# Fitting a minibinder to a Micrococcaceae ATP-binding protein

The site on this target, an ATP-binding protein from Micrococcaceae (possibly a single domain of it), poses a problem of mixed chemistry. A helix presents aliphatic side chains right beside carboxylates, and a neighboring strand and loop offer both greasy surface and polar backbone. A binder has to cover the nonpolar patches without stripping water from polar groups and leaving them unpaired.

Target sequence: MKSDARCRIEVVVSDGRELNGLLDKAVDTLLATALERKKNGILVTRHDGSRYTVELSDEVPYGLTHERSI

Starting minibinder, 91 residues: GPKFPPDAQPLIIDGEDWAKNFEVDANENPILVLIDADGNQIRFDLGENFEEFIEILEIVLKALEARDDDSSAMRGHRAFLRALIKELRRQ

The predicted pose of the binder on its target:
Amino acid sequence: MKSDARCRIEVVVSDGRELNGLLDKAVDTLLATALERKKNGILVTRHDGSRYTVELSDEVPYGLTHERSI
Amino acid sequence: GPKFPPDAQPLIIDGEDWAKNFEVDANENPILVLIDADGNQIRFDLGENFEEFIEILEIVLKALEARDDDSSAMRGHRAFLRALIKELRRQ
């Protein structure tokens, strides 16, 4: 099957107080795939104050989680 | 300043600062790399010495949990290590 949503999750919030919980849940969701593949870490990208993506990324070593803003 | 890469997080093992990193070898096995301030490396292959490796991961996790850093990157580090330790113990 094509790799897609199991490797990348978009998080959009209107209430910033819910952001950390939703980001943590997105990371937890990807961890099963990360442990199965043993190749990539998790990259959290802030696109703006309300929109984030969480994804498995070749830019992040396995076992690590990085955050960047663009 | 420290000699660690900017994205490395130091941890204390036996009174020394170590940067930690995870790599994947040519056989796709995860490898933990600890790098001291002088650049010396200790490399652990996850496919060998599981019991000792798990103990080191627990020490790293305790060090990260003791840090007063609630950033999403640090929360992700702790979550990843917890999941990895759990998976290694299940085998």

Every structure and every effect on binding described here comes from computation, with no experiment behind it. A script chooses the replacements, all of them in the binder, and each variant is compared with the parent sequence, meaning the best design up to that point.

## The contact face of helix 2

The first variant is A79K, in the binder's second helix, where the alanine only grazes target D28 and L31. The replacement is predicted to diminish binding and is dropped. A lysine near an aspartate looks reasonable, but this variant cannot be placed reliably on the target, so there are no contacts to explain the loss.

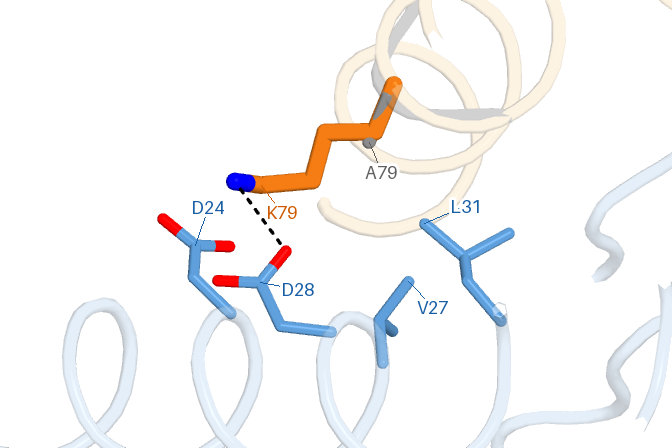
A79K beside target D24, V27, D28 and L31, with the old side chain in gray, the new one in orange and target residues in blue. The close-ups each come from a single predicted structure, whose polar contacts are dashed; only those that persist from model to model count as bonds in the text.

A73G removes a methyl group that lightly brushes T65, H66 and E67 on the target strand. By the model, the variant is about as likely to bind as the parent sequence, which keeps its alanine. The glycine makes a backbone hydrogen bond to target E67, a gain perhaps offset by its poorer helix propensity.

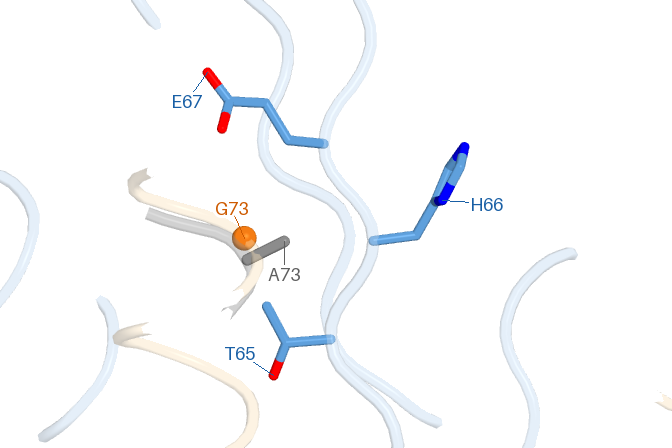
A73G next to target T65, H66 and E67.

A79I puts a branched hydrocarbon where the alanine just reaches target D28 and L31. This is computed to be unfavorable, and A79 stays. No dependable bound arrangement emerges; one possibility is that a β-branched side chain sits awkwardly on this turn of helix.

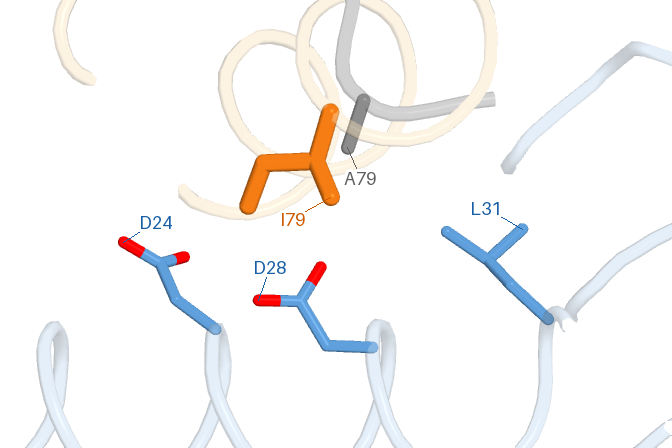
A79I, laid onto the parent's pose, with target D24, D28 and L31.

F80N exchanges an aromatic ring for a small amide. The phenylalanine rests against target L31, A34, I42, Y62, G63 and L64. The variant is less likely to bind, by the model, and is set aside. Its position on the target is uncertain, but asparagine presumably cannot cover the largely nonpolar surface that the ring spans.

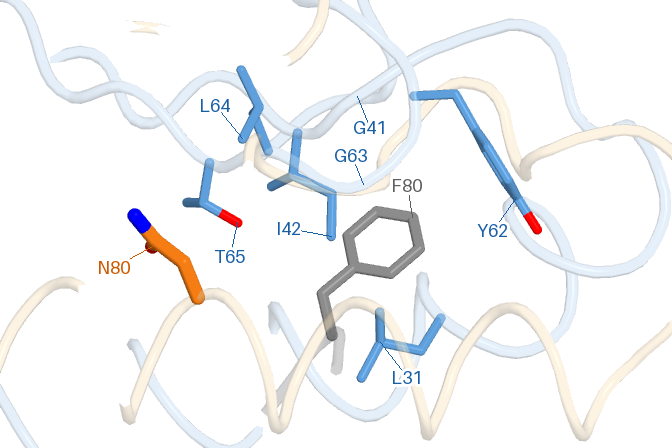
F80N, superimposed on the parent's pose, among target L31, I42, Y62, G63 and L64.

A83L, a turn farther along, enlarges an alanine that makes glancing contact with target L31 and L35. It is predicted to diminish binding and is not kept. The complex has no trustworthy geometry, so I can only suspect that there is too little room for leucine, however well it matches its neighbors chemically.

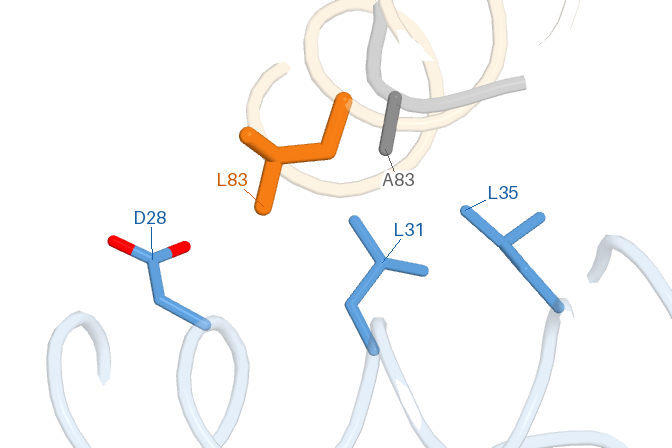
A83L facing target D28, L31 and L35.

S72V replaces a serine that hydrogen-bonds to target E67. The change is predicted to boost binding, and V72 enters the parent sequence. Valine gives up the hydrogen bond and settles against target L23, V44 and E67. The likely lesson is that this spot is mostly hydrophobic, and covering it is worth more than a polar contact that water could also supply.

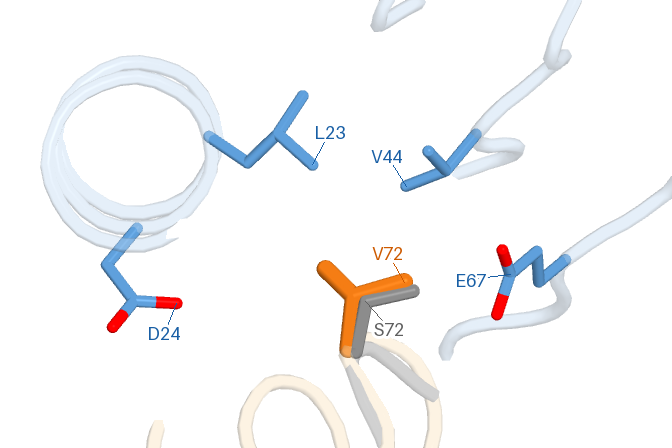
S72V with target L23, D24, V44 and E67.

## Around the target's strand

W18Y, on the binder's second strand, alters a tryptophan that lies against target L64. The model makes this variant far less likely to bind, so the tryptophan remains. No convincing placement is found. The smaller, more polar ring may cover L64 less well, or may give less support to the binder's own fold.

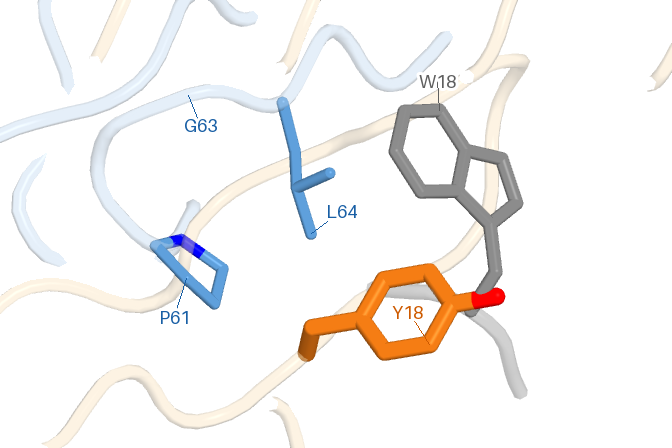
W18Y, overlaid on the parent's pose, near target P61, G63 and L64.

F80L puts an aliphatic side chain in place of the ring that contacts target L31, A34, I42, Y62 and G63. It is computed to be strongly unfavorable and is discarded. Again the binding mode is unresolved. Taken with the asparagine result, this suggests that the site needs the size and flat shape of phenylalanine as well as its hydrophobicity.

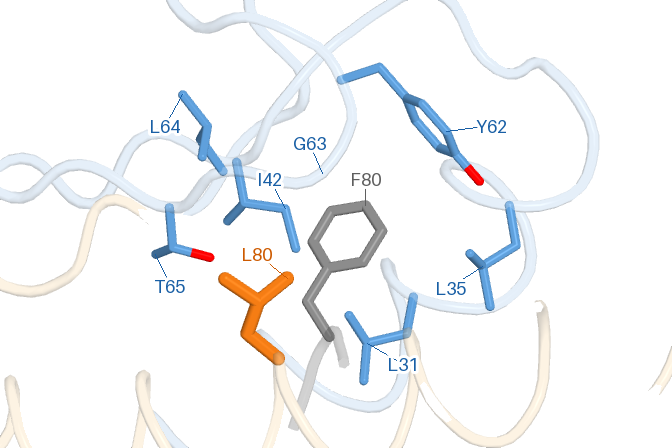
F80L among target L31, L35, I42, Y62, G63 and L64.

G76N adds a side chain to a glycine that makes a backbone hydrogen bond to target T65. The replacement is predicted to diminish binding sharply, and the glycine is retained. The variant has no well-defined seat on the target. Glycine probably lets the helix approach the strand more closely than an asparagine would allow.

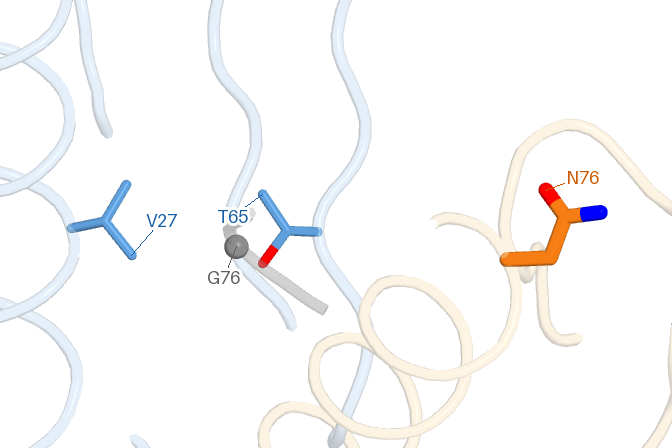
G76N, laid onto the parent's pose, with target V27 and T65.

Next door, H77N changes a histidine that leans on target L64 and T65 and hydrogen-bonds to the T65 backbone. This one is computed to be favorable and is carried forward. Asparagine preserves the hydrogen bond while shedding the packing in this model. I infer that the bond is what matters, and that a compact amide supplies it more comfortably than an imidazole.

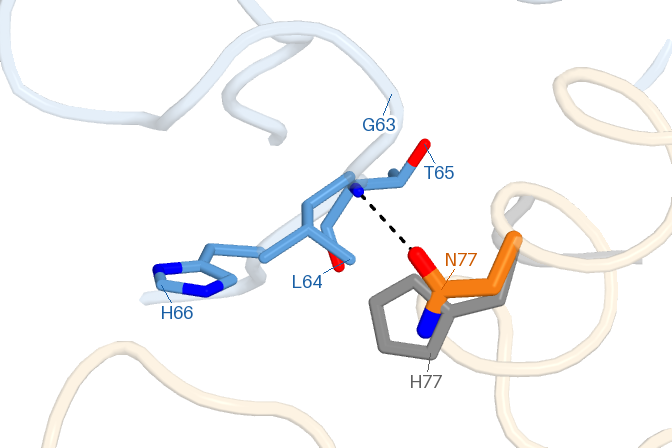
H77N alongside target G63, L64, T65 and H66.

## The acidic flank and the binder's second strand

R75K swaps one cation for another. The arginine lies along the target helix at N20 and D24, hydrogen-bonding to the first and forming a salt bridge with the second. By the model, the lysine variant is less likely to bind, and R75 stays. Lysine still touches and pairs with D24 but loses N20, which suggests that the broad guanidinium earns its place by engaging both.

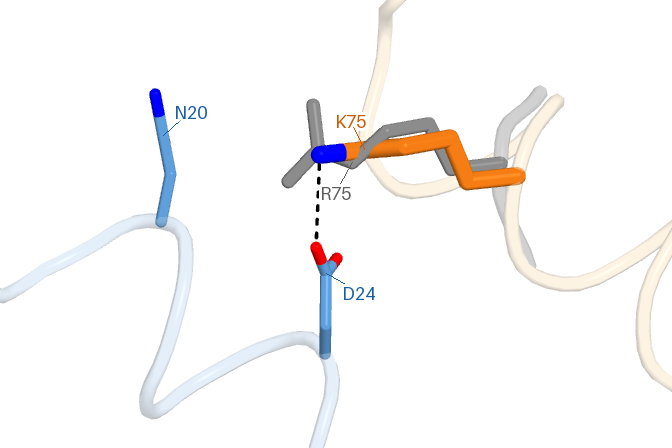
R75K opposite target N20 and D24.

F22W enlarges a ring on the second strand that, in the current parent sequence, only skims target Y62 and G63. Predicted binding is essentially unchanged, so the phenylalanine is kept. The indole does sit more fully against those residues, but the extra contact apparently brings no net benefit.

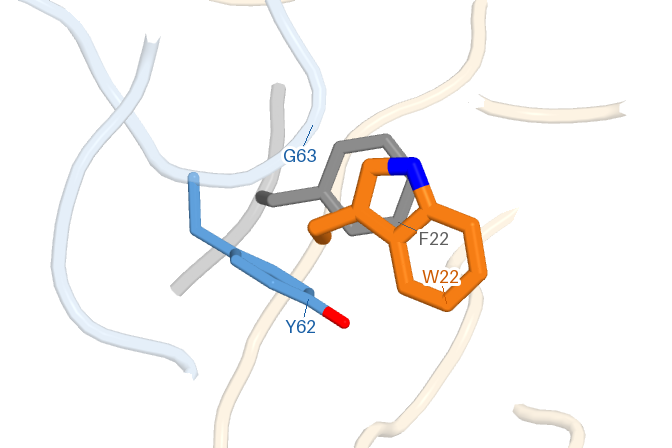
F22W beside target Y62 and G63.

R75L removes the charge from the arginine that bonds to target N20 and D24. The result is computed to be unfavorable, and the parent sequence stands. Leucine touches target D24 and V27 but makes neither polar interaction, and binder V72 loses its contact with target L23. As with lysine, the likely cost is the loss of arginine's combined hydrogen bond and salt bridge.

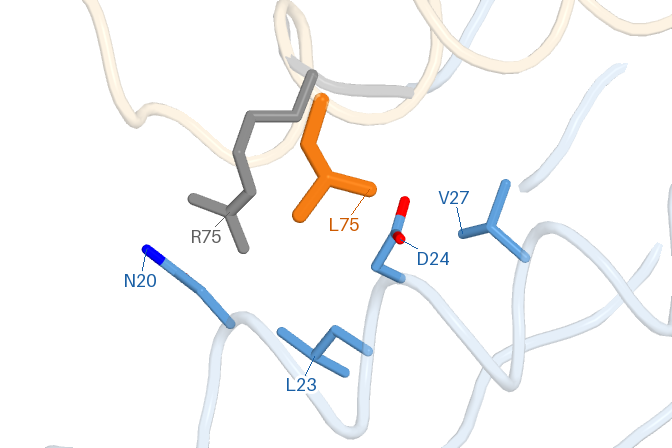
R75L with target N20, L23, D24 and V27.

N21R changes a second-strand asparagine that has no persistent contact with the target. The variant is far more likely to bind, by the model, and becomes the parent sequence. The arginine has no persistent target contact either, so the contacts do not explain this large gain. An effect on the binder's conformation or on long-range electrostatics is possible, but that is conjecture.

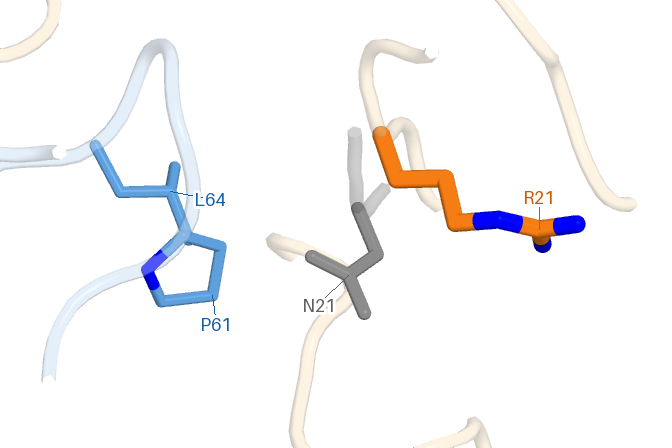
N21R, with target P61 and L64 in view.

## The middle of helix 2 and the surrounding scaffold

F80S puts a small hydroxyl side chain in place of the ring, which now sits against target L31, L35, Y62 and G63. It is predicted to diminish binding greatly and is rejected. Serine scarcely reaches L31, L35 and G63, and binder L84 also comes away from target L35. Asparagine, leucine and serine all fall short here, most plausibly because none fills the space between the target's helix and loop as the ring does.

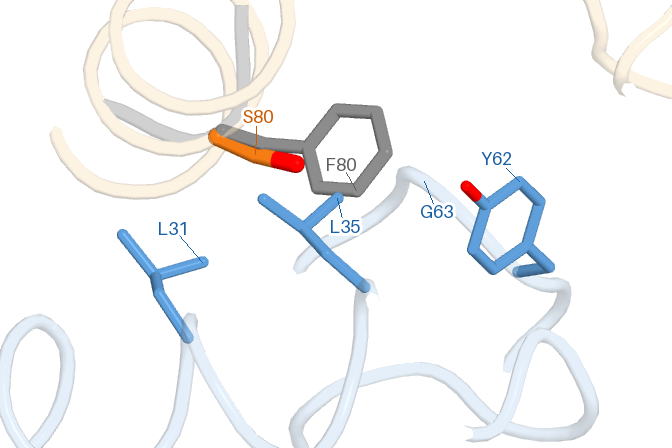
F80S among target L31, L35, Y62 and G63.

A8S adds a hydroxyl to a binder loop residue that makes no lasting contact with the target. The replacement is computed to be neutral and is not adopted. Serine finds no partner on the target either, as one might expect away from the interface.

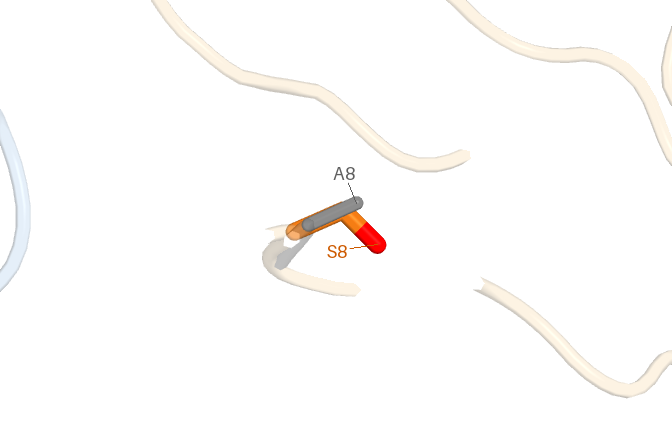
A8S, with no target residue close enough to be drawn.

A79K now returns, in a parent sequence carrying V72, N77 and R21, with the alanine still just grazing target D28 and L31. By the model, it is neither more nor less likely to bind, and the parent is unchanged. The lysine lies along target D24, D28 and L31 and forms a salt bridge with D28. Meanwhile, binder N77 loses a contact with target L64 that it makes in this parent. That loss, or the cost of desolvating the charges, may cancel the gain. The same replacement is unfavorable in the starting design, so its effect seems to depend on the surrounding sequence.

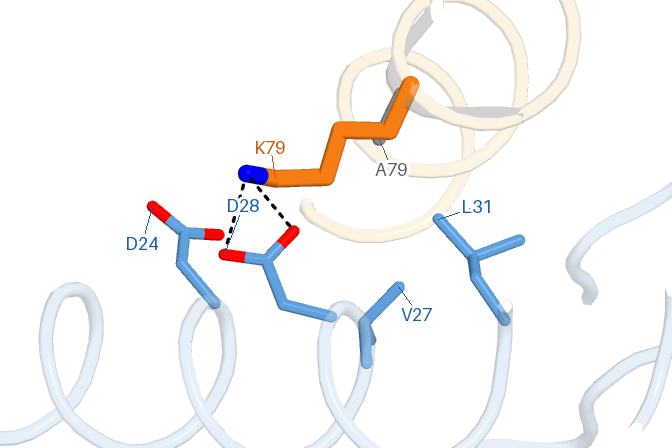
A79K against target D24, V27, D28 and L31.

K20Y+A79K+L88V changes three binder positions together. K20, on the second strand, makes marginal contact with target G63 and L64; A79 brushes target D28 and L31; and L88, on helix 2, has no regular target partner. The combination is predicted to boost binding, and all three replacements are kept. Y20 rests on target L64, K79 again lies along target D24, D28 and L31 with its salt bridge to D28, and V88 finds no regular partner. Since A79K alone is neutral in this parent, the gain presumably needs at least one of the other replacements. Tyrosine covering L64 is an attractive explanation, but no variant isolates it.

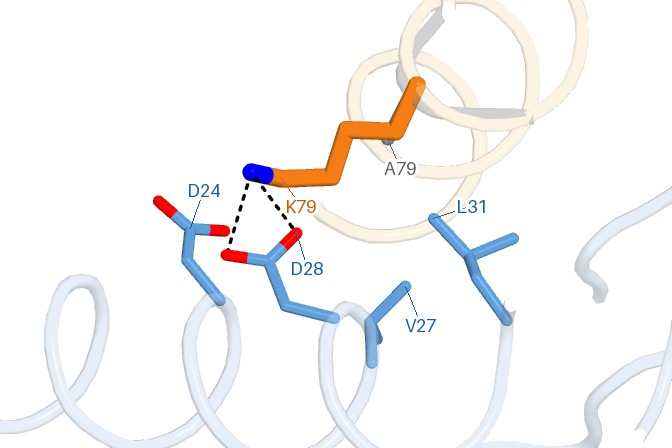
A79K within the combined variant, with target D24, V27, D28 and L31.

## The interface as a whole

The best design of the run is this last variant, which differs from the start by K20Y+N21R+S72V+H77N+A79K+L88V. By the model, it is far more likely to bind than the starting design, and its interface is predicted with confidence.

Final sequence: GPKFPPDAQPLIIDGEDWAYRFEVDANENPILVLIDADGNQIRFDLGENFEEFIEILEIVLKALEARDDDSVAMRGNRKFLRALIKEVRRQ

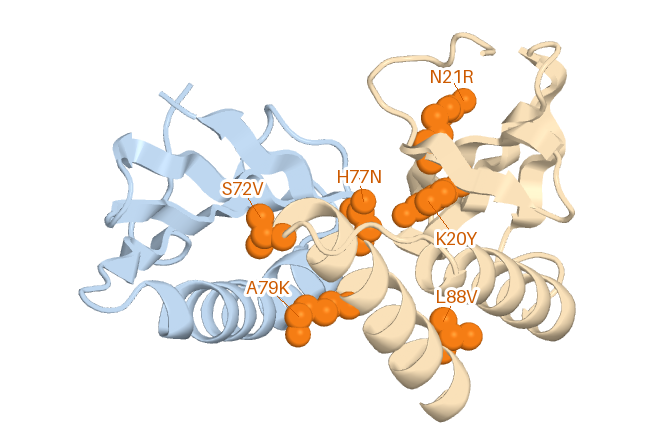
The final complex, with the target in pale blue, the binder in pale orange and the side chains that differ from the start as orange spheres.

The predictions favor a binder helix with hydrophobic anchors of well-matched size. Phenylalanine at position 80 spans target L31, L35, Y62 and G63, L84 adds cover on target L35, and valine at 72 meets target L23 and V44. Along the target strand, they favor compact residues: glycine at 76, and asparagine at 77 to bond with the backbone of target T65. On the acidic flank, arginine at 75 engages both target N20 and D24. Lysine at 79 can pair with target D28, though it shows no predicted benefit by itself.

Around that helix, the predictions favor aromatic residues on the binder's second strand, with tryptophan retained at 18, Y20 on target L64 as part of the combined change, and phenylalanine or tryptophan at 22 against target Y62 and G63. Arginine at 21 is strongly preferred to asparagine, for reasons the contacts do not reveal. The replacements to avoid, on these calculations, are smaller side chains at 80, asparagine at 76, tyrosine at 18, lysine or leucine at 75, and added hydrophobic bulk in the form of isoleucine at 79 or leucine at 83.